Picture the surface we want to cover. The target is a putative periplasmic lipoprotein from Campylobacter, carrying a DUF1425 domain, and its binding site mixes very different chemistry. One strand, running from Ile104 to Leu109, offers backbone groups that can pair with a binder's own strand. Around it sit positive charges, among them Arg50, Lys94, Arg102 and Lys108, and between those lie greasy patches such as Leu54, Leu56 and Ile89. A binder has to satisfy the charges, cover the grease and pair with the strand, all at once.

The target's sequence reads: MKKLAMFLICAMLFGCAGNSDIVLGDNGYNSNLVSLEAIDRDIVQGINHRFNDLGLLEFQVILKSNSEMDVAYKVIWLDESGFELRNSIDESYKVLRLNANRQISINKLAQDKRAKSFKIYLTTKGL

Our starting design is a small protein of 76 residues: a long first helix, a short strand, and a second helix. Its sequence is: SIEEMIDETEDEIFEKALLIYQQYKLRYEVAEKAAAEANDNDPNVEVYFDNDEDIAQLIKEIKELLIIYEILLALQ

Computed backbone of the complex, before any changes:
Amino acid sequence: MKKLAMFLICAMLFGCAGNSDIVLGDNGYNSNLVSLEAIDRDIVQGINHRFNDLGLLEFQVILKSNSEMDVAYKVIWLDESGFELRNSIDESYKVLRLNANRQISINKLAQDKRAKSFKIYLTTKGL
Amino acid sequence: SIEEMIDETEDEIFEKALLIYQQYKLRYEVAEKAAAEANDNDPNVEVYFDNDEDIAQLIKEIKELLIIYEILLALQ
Repeated sequence: MKKLAMFLICAMLFGCAGNSDIVLGDNGYNSNLVSLEAIDRDIVQGINHRFNDLGLLEFQVILKSNSEMDVAYKVIWLDESGFELRNSIDESYKVLRLNANRQISINKLAQDKRAKSFKIYLTTKGL
Repeated sequence: SIEEMIDETEDEIFEKALLIYQQYKLRYEVAEKAAAEANDNDPNVEVYFDNDEDIAQLIKEIKELLIIYEILLALQ
């Protein structure tokens, strides 16, 4: 059984398609999920999130600016009680360039099933 | 026991491989949707993925687990 499981891992790594249909939620803009500092709220066009077929949280934040600018962002994963789940990869701000009048999305997948919600911080302060 | 450690190592490798698959599936699904939107609405649709580091870390962890796994099998 265990060696069969290892063989299946190899087969999956060769790109076997998986279907995920847990919930493709319409989440519209929700200020509880996004914290803005020194950024026009109109830049945030929308937010989508769902749990995939493994119970992992996925989200997408859609941005569009009328002018060229840089934005710093940081993602925090939250457990079911609302406590922050520490993640060394997501601990610091990352910088994203927004091109004028071009829609861009930030796409993240939680790697811990305990993540039941998220928050994304967007700022231009210190840039 | 060594048998328990082998089982745990196999489980960890499998779990991390599934996470890598899910990261690539996310990239594929988002890219496909963005391409469809660019064709129908506006060529100014961009996609940003910040999961290269997540995937690289998972691969590194699997390589480390495979070393441990081979050692455990030799001790069996």

In the starting model, the binder's strand, around Glu46 and Tyr48, pairs with the target's strand. The first helix lies over Leu54, Lys108 and Leu109, and the second helix reaches Ile89 and Lys94. Each candidate changes one or two residues of the running best, and a candidate that is predicted to do better takes its place. Keep in mind that every structure and every outcome here is computed; nobody has measured any binding.

Candidate Y21L with K25Y

In simulations of the complex with the target, the Y21L and K25Y variant binds about as favorably as the running best, which is still the starting design. Both residues sit on the binder's first helix. Tyr21 has no steady contact with the target, and neither does Leu21. Lys25 only grazes the target's Asp53, while Tyr25 rests against Cys16 and its side chain hydrogen-bonds to that residue's backbone. So a new contact appears without a predicted gain, and the contacts don't tell us why. The starting design stays.

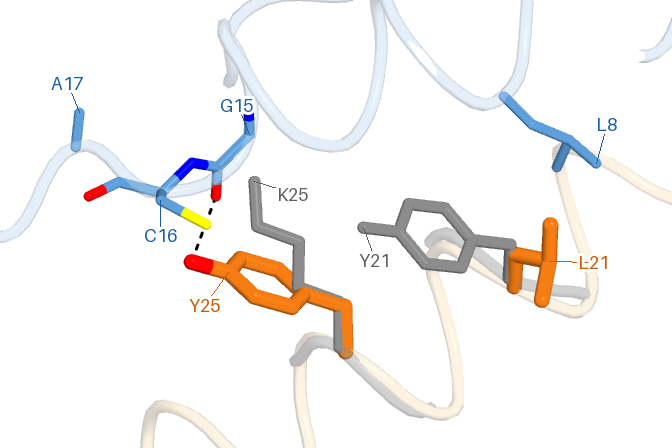
Close-up of K25Y and Y21L, with the old side chains in gray, the new ones in orange and target residues Leu8, Gly15, Cys16 and Ala17 in blue. Each close-up shows one of several predicted models, with close polar atoms joined by dashes; the text follows the consensus of the predictions, so the two can differ.

Candidate V30S with L58F

Our calculations indicate that V30S and L58F together strongly disfavor complex formation with the target. Val30, on the first helix, sits against the target's Asn107; Ser30 merely brushes it. On the second helix, Leu58 and Phe58 both rest against Gln111. Elsewhere, Gln23 loses its hydrogen bond to Gln111 and Tyr48 loses a backbone hydrogen bond to Asn107, while Lys33 gains one to Gln60 and Asp54 gains one to Gln111. Serine is smaller and more polar than valine, so lost packing at position 30 may be part of the cost, but the pair is never split. The running best is unchanged.

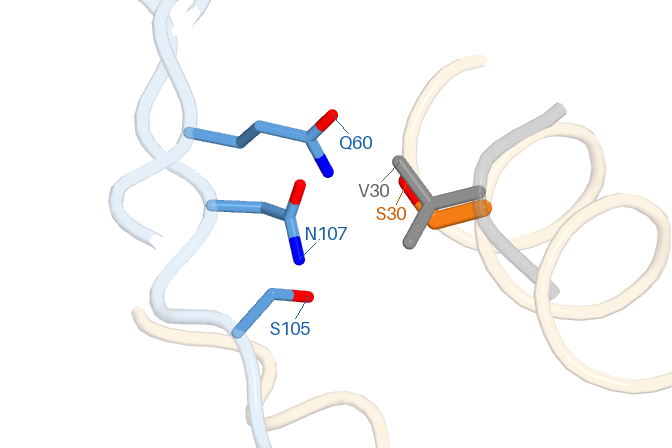
Close-up of V30S, with target residues Gln60, Ser105 and Asn107.

Candidate E53R

The annotation I would write beside E53R is: probably a neutral change, going by the prediction. Glu53 opens the second helix, where it touches the target's Ile89 and forms a salt bridge with Lys94. Arg53 reverses the charge. It gives up Ile89 and lies along Lys94, positive beside positive. Away from the mutation, the binder's Phe14 picks up a contact with Phe7. We might expect a penalty for putting like charges together, but none is predicted; perhaps arginine's long side chain makes up for it by contact with Lys94. The starting design remains the running best.

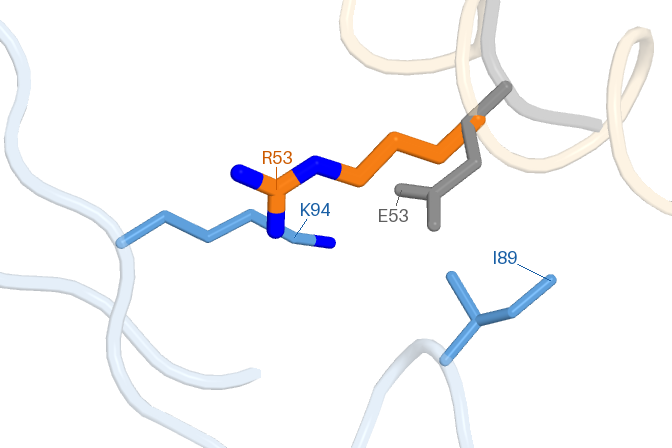
Close-up of E53R, with target residues Ile89 and Lys94.

Candidate N44D with Y48H

Relative to the running best, N44D and Y48H together seem to favor complex formation with the target, by prediction. Position 44 is in the loop leading into the binder's strand. Asn44 touches Arg102 and shares a backbone hydrogen bond with Gln103; Asp44 drops that bond and forms a salt bridge with Arg102. Position 48 is in the strand itself. Tyr48 and His48 both hydrogen-bond to Tyr73 and both pack among Tyr73, Leu96, Ile104 and Ile106, so the smaller aromatic ring keeps the whole set of neighbors. It also gains backbone pairing with Asn107. We can't divide the credit between the two mutations. Both carry forward in the new running best.

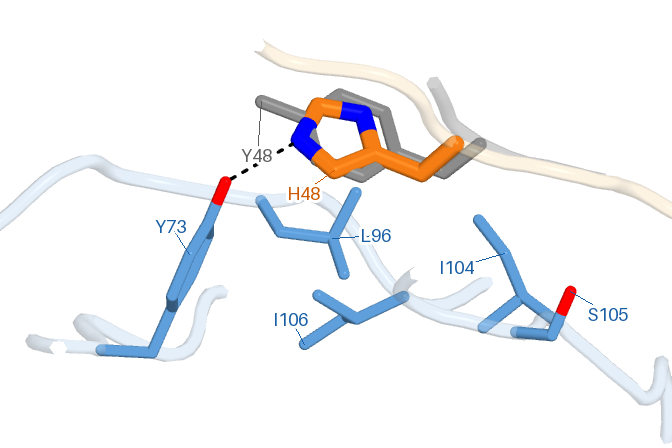
Close-up of Y48H, with target residues Tyr73, Leu96, Ile104, Ser105 and Ile106.

Candidate I13V with E46S

The pair I13V and E46S is worth a look, because it is predicted to impair binding to the target severely. Ile13, on the first helix, has no steady contact to lose. Glu46, in the strand, has plenty: a salt bridge with Arg102, a hydrogen bond to Asn99, packing against Arg102 and Ile104, and backbone bonds to Gln103 and Ser105. The model can't place Val13 or Ser46 with confidence, so we have no reliable contacts for the new residues. Serine is short and uncharged, so it cannot replace the salt bridge, which is a plausible reason for the drop. The running best stays, with Glu46 in place.

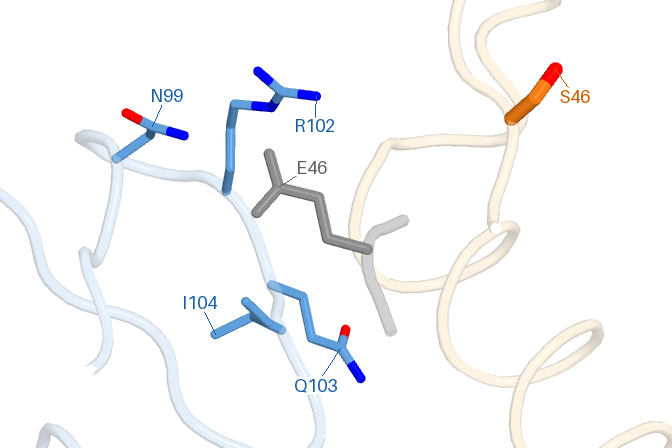
Close-up of E46S, laid onto the earlier design's pose, with target residues Asn99, Arg102, Gln103 and Ile104.

Candidate V45Y with L66F

In simulations of the complex, the V45Y and L66F variant is predicted to bind less favorably than the running best. Val45 sits in the loop just before the strand and only skims Gln103; Tyr45 lies firmly against it. Leu66, far along the second helix, has no steady partner, whereas Phe66 reaches the target's Leu4. Leu26 also gains Asn107, and Leu18 lets go of Leu54. On paper that is more contact, not less, so the contacts don't explain the result. Neither mutation is kept.

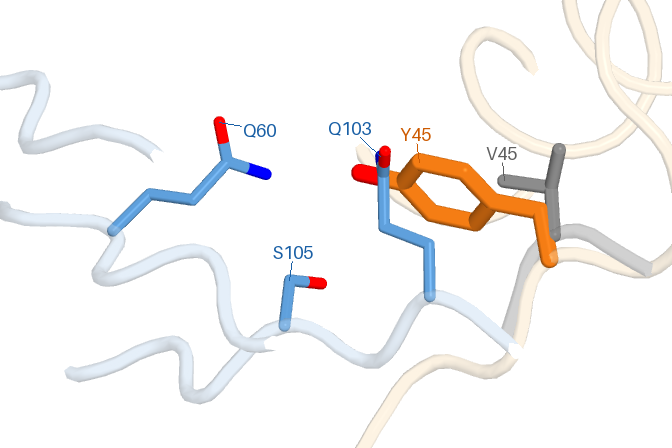
Close-up of V45Y, with target residues Gln60, Gln103 and Ser105.

Candidate V47Y with K63A

Our calculations indicate that V47Y and K63A disfavor complex formation with the target. Position 47 is in the binder's strand, and there valine and tyrosine alike make only glancing contact with Ile104, Ser105 and Asn107. The added bulk finds no new partner. Position 63, on the second helix, has no steady contact before or after. The other changes are mixed: Gln23 loses its hydrogen bond to Gln111 and Leu26 loses Lys108, while Leu19 reaches Leu56 and Asp54 bonds to Gln111. Tyrosine's size may disturb its surroundings, though that is only a guess. The running best is unchanged.

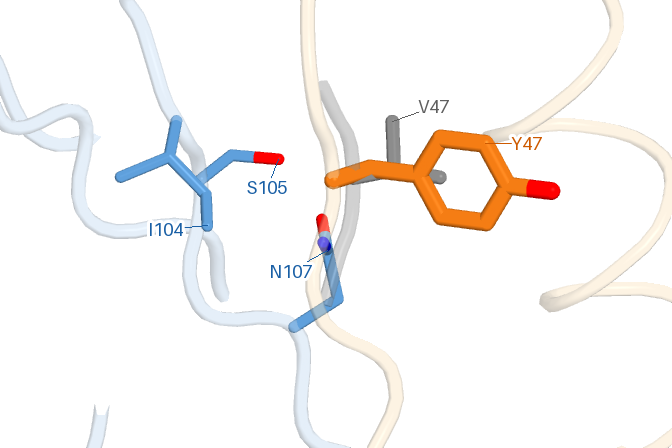
Close-up of V47Y, with target residues Ile104, Ser105 and Asn107.

Candidate L26F

Beside L26F, the annotation reads: probably a better binder, as predicted. This is a single mutation, so the effect belongs to it. Position 26 is midway along the first helix, facing the target's strand. Leu26 touches Lys108 alone. Phe26 spreads over Glu58, Asn107, Lys108 and Leu109, and nearby Gln23 gains a side-chain hydrogen bond to the backbone of Leu109. There is a price, since Glu46 loses its hydrogen bond to Asn99 and its packing against Arg102. The likely reason for the net gain is size: a broad aromatic ring covers more of this surface. Phe26 joins the running best.

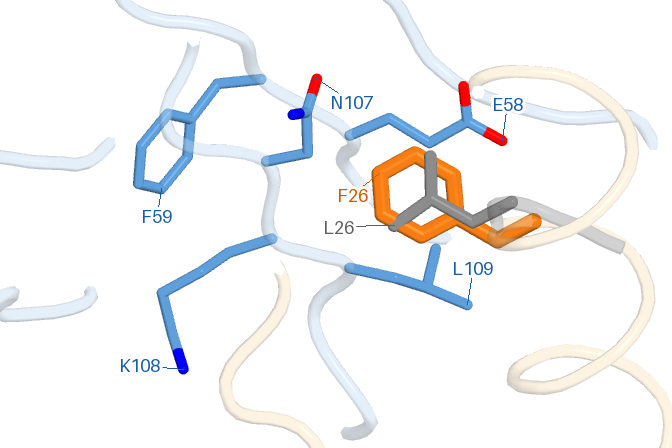
Close-up of L26F, with target residues Glu58, Phe59, Asn107, Lys108 and Leu109.

Candidate Q22E with F26L

Relative to the running best, Q22E and F26L together seem to disfavor complex formation with the target, by prediction. Gln22 neighbors position 26 on the first helix, and Glu22 keeps both of its contacts, the hydrogen bond to Asn52 and the packing on Leu54. Leu26 still meets Glu58, Lys108 and Leu109 but loses Asn107. Undoing the phenylalanine is the natural suspect, because leucine is the smaller side chain, though glutamate's share isn't isolated. The running best keeps Gln22 and Phe26.

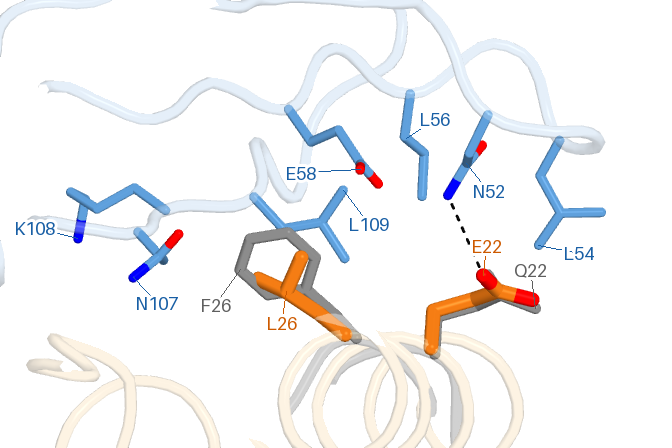
Close-up of F26L and Q22E, with target residues Asn52, Leu54, Leu56, Glu58, Asn107, Lys108 and Leu109.

Candidate Q22A with Q23N

Q22A and Q23N are worth a look, because together they are predicted to improve binding to the target. Ala22 gives up the hydrogen bond to Asn52 and lightly touches Leu54, Leu56 and Leu109. Asn23 keeps the hydrogen bond to Gln111 but drops its contacts with Leu109. Leu18 and Phe49 also lose their packing on Leu54 and Asn107. That looks like a loss, yet the prediction goes the other way. Charge may help: Lys25 now forms a salt bridge with Asp53, and the binder's Asp54 is no longer close to the target's Asp90. Both mutations enter the running best, with their separate shares unknown.

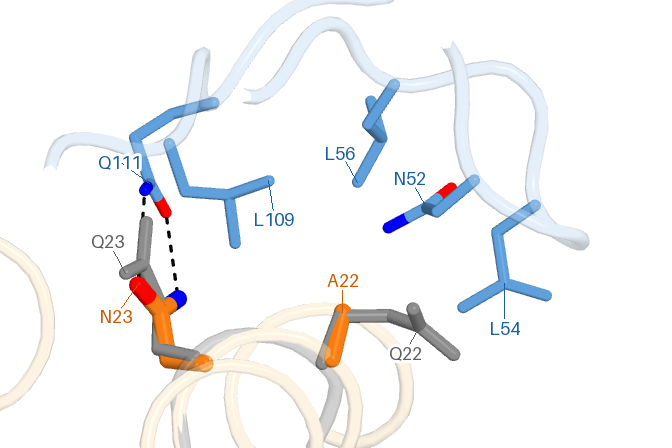
Close-up of Q22A and Q23N, with target residues Asn52, Leu54, Leu56, Leu109 and Gln111.

Candidate F14Y with E53F

In simulations of the complex, the F14Y and E53F variant is predicted to bind far less favorably than the running best. Phe14, on the first helix, nestles against Met6 and Phe7, while Tyr14 holds no steady contact. Glu53 loses both Ile89 and its salt bridge with Lys94 when it becomes phenylalanine, which turns to Gln111 instead. Asn23 loses its bond to Gln111 and Gln57 loses Ile89, though Phe49 regains Asn107. Losing the salt bridge can't be the whole story, since E53R loses it too at no predicted cost. The pair leaves the cause open, and the running best stays.

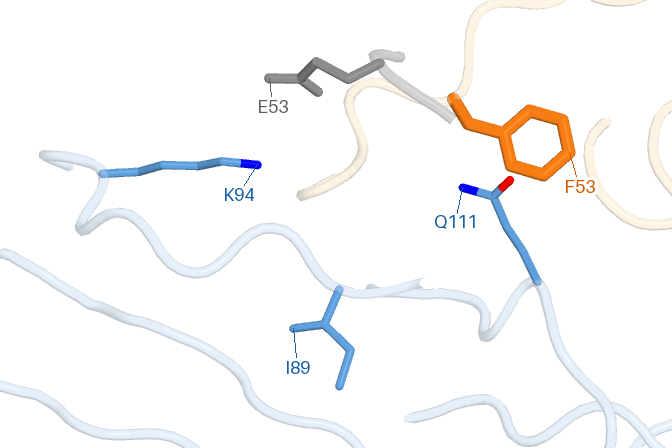
Close-up of E53F, with target residues Ile89, Lys94 and Gln111.

Candidate E32A with V45I

Our calculations indicate that E32A and V45I are neutral toward complex formation with the target. Position 32, on the first helix, has no steady contact with either residue. In the loop before the strand, Val45 and Ile45 both sit against Gln103. Isoleucine is only slightly larger than valine and just as greasy, which fits a quiet result. Phe14, Leu18 and Phe49 pick up contacts with Leu4, Leu54 and Asn107, again with no predicted benefit. The running best is unchanged.

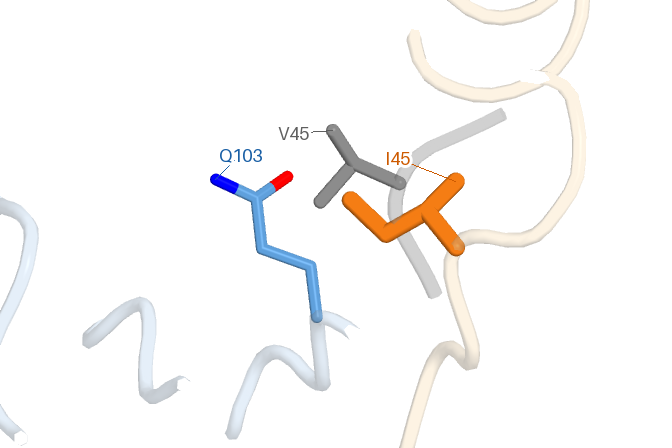
Close-up of V45I, with target residue Gln103.

Candidate L18F with Y21V

For L18F and Y21V the annotation is: probably a neutral change, by prediction. Both positions are on the first helix, near the target's Leu54. Leu18 just grazes that leucine, and Phe18 settles against it. Tyr21 touches Leu13 and Leu54, and Val21 reaches neither. One greasy contact arrives as another leaves, so the two may simply offset each other. The running best keeps Leu18 and Tyr21.

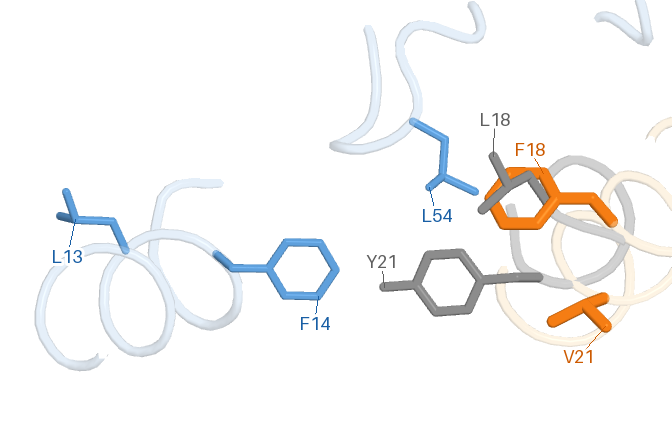
Close-up of Y21V and L18F, with target residues Leu13, Phe14 and Leu54.

Candidate F14N with L18E

Relative to the running best, F14N and L18E seem to leave complex formation with the target unaffected, as far as we can predict. Asn14 keeps Phe14's contact with Phe7 but loses Met6. Glu18 sits more firmly on Leu54 than Leu18 does. Swapping two greasy residues for polar ones might be expected to hurt here, and it isn't predicted to. Perhaps this stretch of the helix adds little to binding. Neither mutation is carried forward.

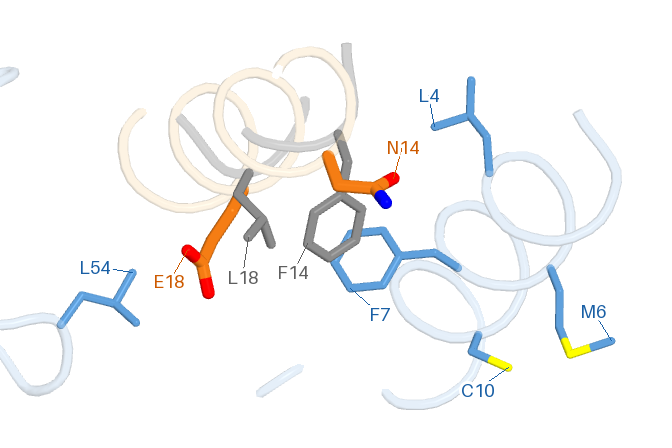
Close-up of F14N and L18E, with target residues Leu4, Met6, Phe7, Cys10 and Leu54.

Candidate D11N with D44N

D11N and D44N are worth a look, because together they aren't predicted to move binding to the target. Asp11, near the start of the first helix, forms a salt bridge with Lys3, and the uncharged Asn11 has no steady contact. In the loop, Asp44 by now only skirts Arg102, and Asn44 does much the same, skirting Gln103 as well. Losing two negative charges costs nothing in the prediction, so neither charge appears to carry much weight in this design. The running best keeps both aspartates.

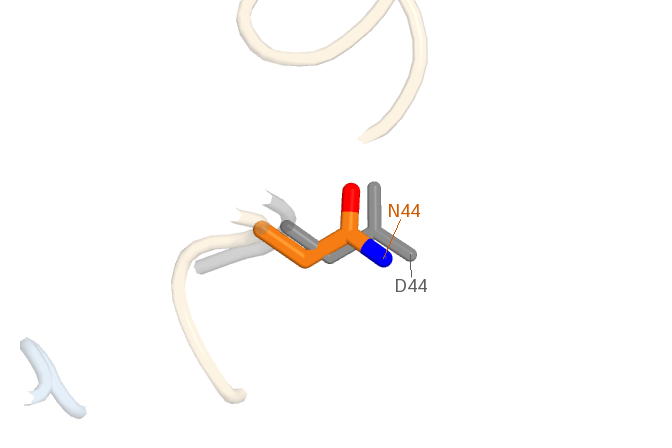
Close-up of D44N, where no target residue is close enough to be drawn.

Candidate I13L

In simulations of the complex, the I13L variant is predicted to bind as favorably as the running best. Ile13, on the first helix, has no steady contact with the target, and Leu13 has none either. The two side chains are alike in size and greasiness, so little change is what we'd expect. The running best keeps Ile13.

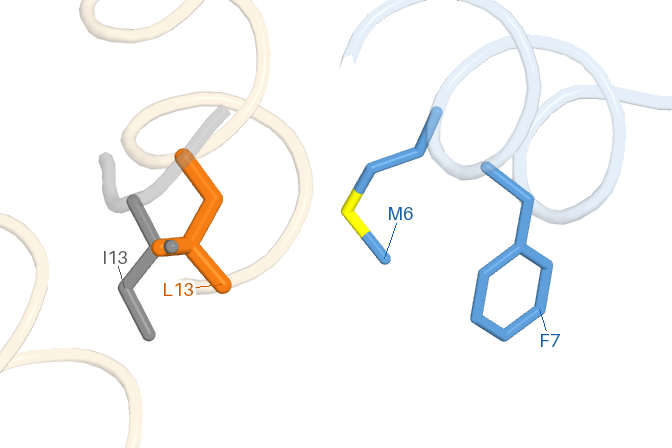
Close-up of I13L, with target residues Met6 and Phe7.

Candidate E10Y with A22E

Our calculations indicate that E10Y and A22E are neutral toward complex formation with the target. Glu10, near the start of the first helix, lies against Lys3. Tyr10 moves to Lys2 and Ala5, and its side chain hydrogen-bonds to the backbone of Lys2. Glu22 bonds to Asn52 and packs against Leu54 and Leu56, where Ala22 only grazes its neighbors. Both positions gain contacts, and the prediction doesn't respond; the contacts don't say why. The running best is unchanged.

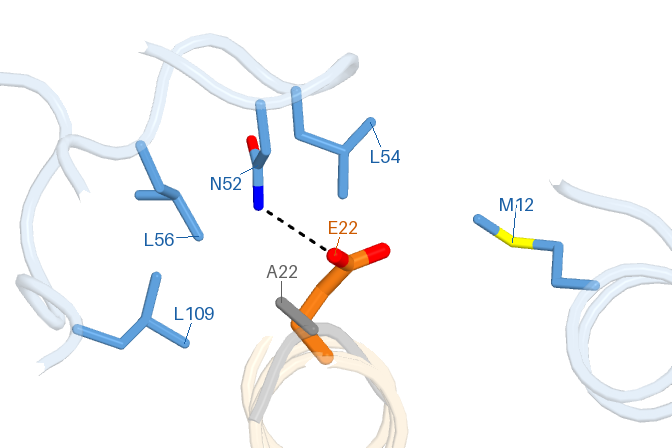
Close-up of A22E, with target residues Met12, Asn52, Leu54, Leu56 and Leu109.

Candidate Q57L

The annotation for Q57L is: probably a neutral change, again by prediction. Gln57 sits on the second helix against Ile89, and Leu57 holds the same contact. The modelled pose shifts somewhat, and Leu18 settles on Leu54. A greasy residue beside isoleucine sounds attractive, but glutamine's side chain may already cover it well enough. The running best keeps Gln57.

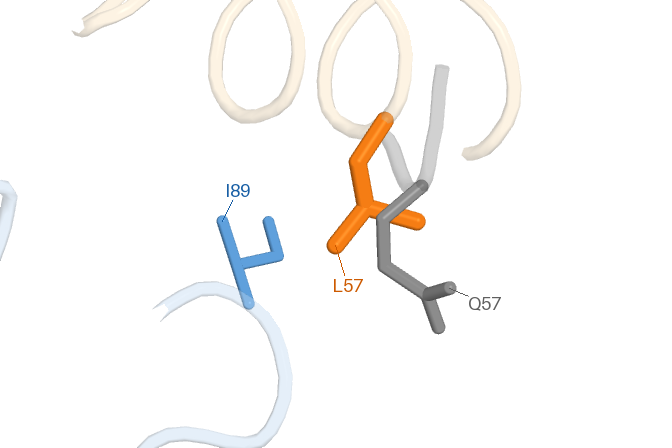
Close-up of Q57L, with target residue Ile89.

The overall best

The best design, then, is the one that carries N44D, Y48H, L26F, Q22A and Q23N. It is predicted to bind far better than the starting design, and its modelled interface is a confident one. Its sequence is: SIEEMIDETEDEIFEKALLIYANYKFRYEVAEKAAAEANDNDPDVEVHFDNDEDIAQLIKEIKELLIIYEILLALQ

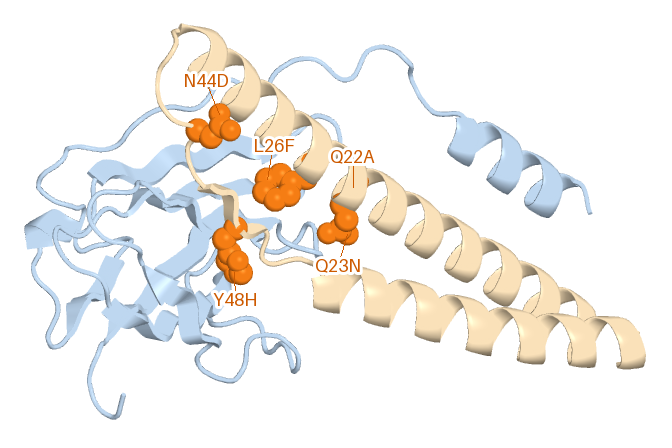
The whole final complex, with the target in pale blue, the binder in pale orange, and the side chains that differ from the start as orange spheres.

What this target wants from a binder

The predictions favor a large aromatic side chain at position 26, over Glu58, Asn107, Lys108 and Leu109. This is the clearest lesson, because L26F is tested alone, and the pair that reverses it is predicted to do worse.

Next comes the strand. Position 48 wants an aromatic ring that can sit among Tyr73, Leu96, Ile104 and Ile106 and bond to Tyr73. Histidine is in the best design and tyrosine in the start, but histidine arrives together with N44D, so its own share is unproven. At position 46, the predictions favor keeping glutamate; serine comes with a severe predicted loss, although I13V is changed alongside it.

Small greasy residues look safest at positions 30, 45 and 47. Serine at 30, and tyrosine at 45 or 47, all appear in pairs predicted to be worse, while isoleucine at 45 appears in a neutral one. At positions 22 and 23, alanine and asparagine help as a pair, and glutamate at 22 later looks tolerable.

For the charges, Asp50 forms salt bridges with Lys94 and Lys108 in the final model and is a sensible residue to keep, though no candidate tests it. Position 53 accepts glutamate or arginine, but phenylalanine there, paired with F14Y, goes with a large predicted loss.

The outer contacts of the first helix, at positions 10, 11, 13, 14, 18 and 21, mostly tolerate change, as does position 57 on the second. The thing to avoid is counting contacts as if each were a gain: several candidates add them with no predicted benefit. Here the predictions favor filling the center well and leaving the strand pairing intact.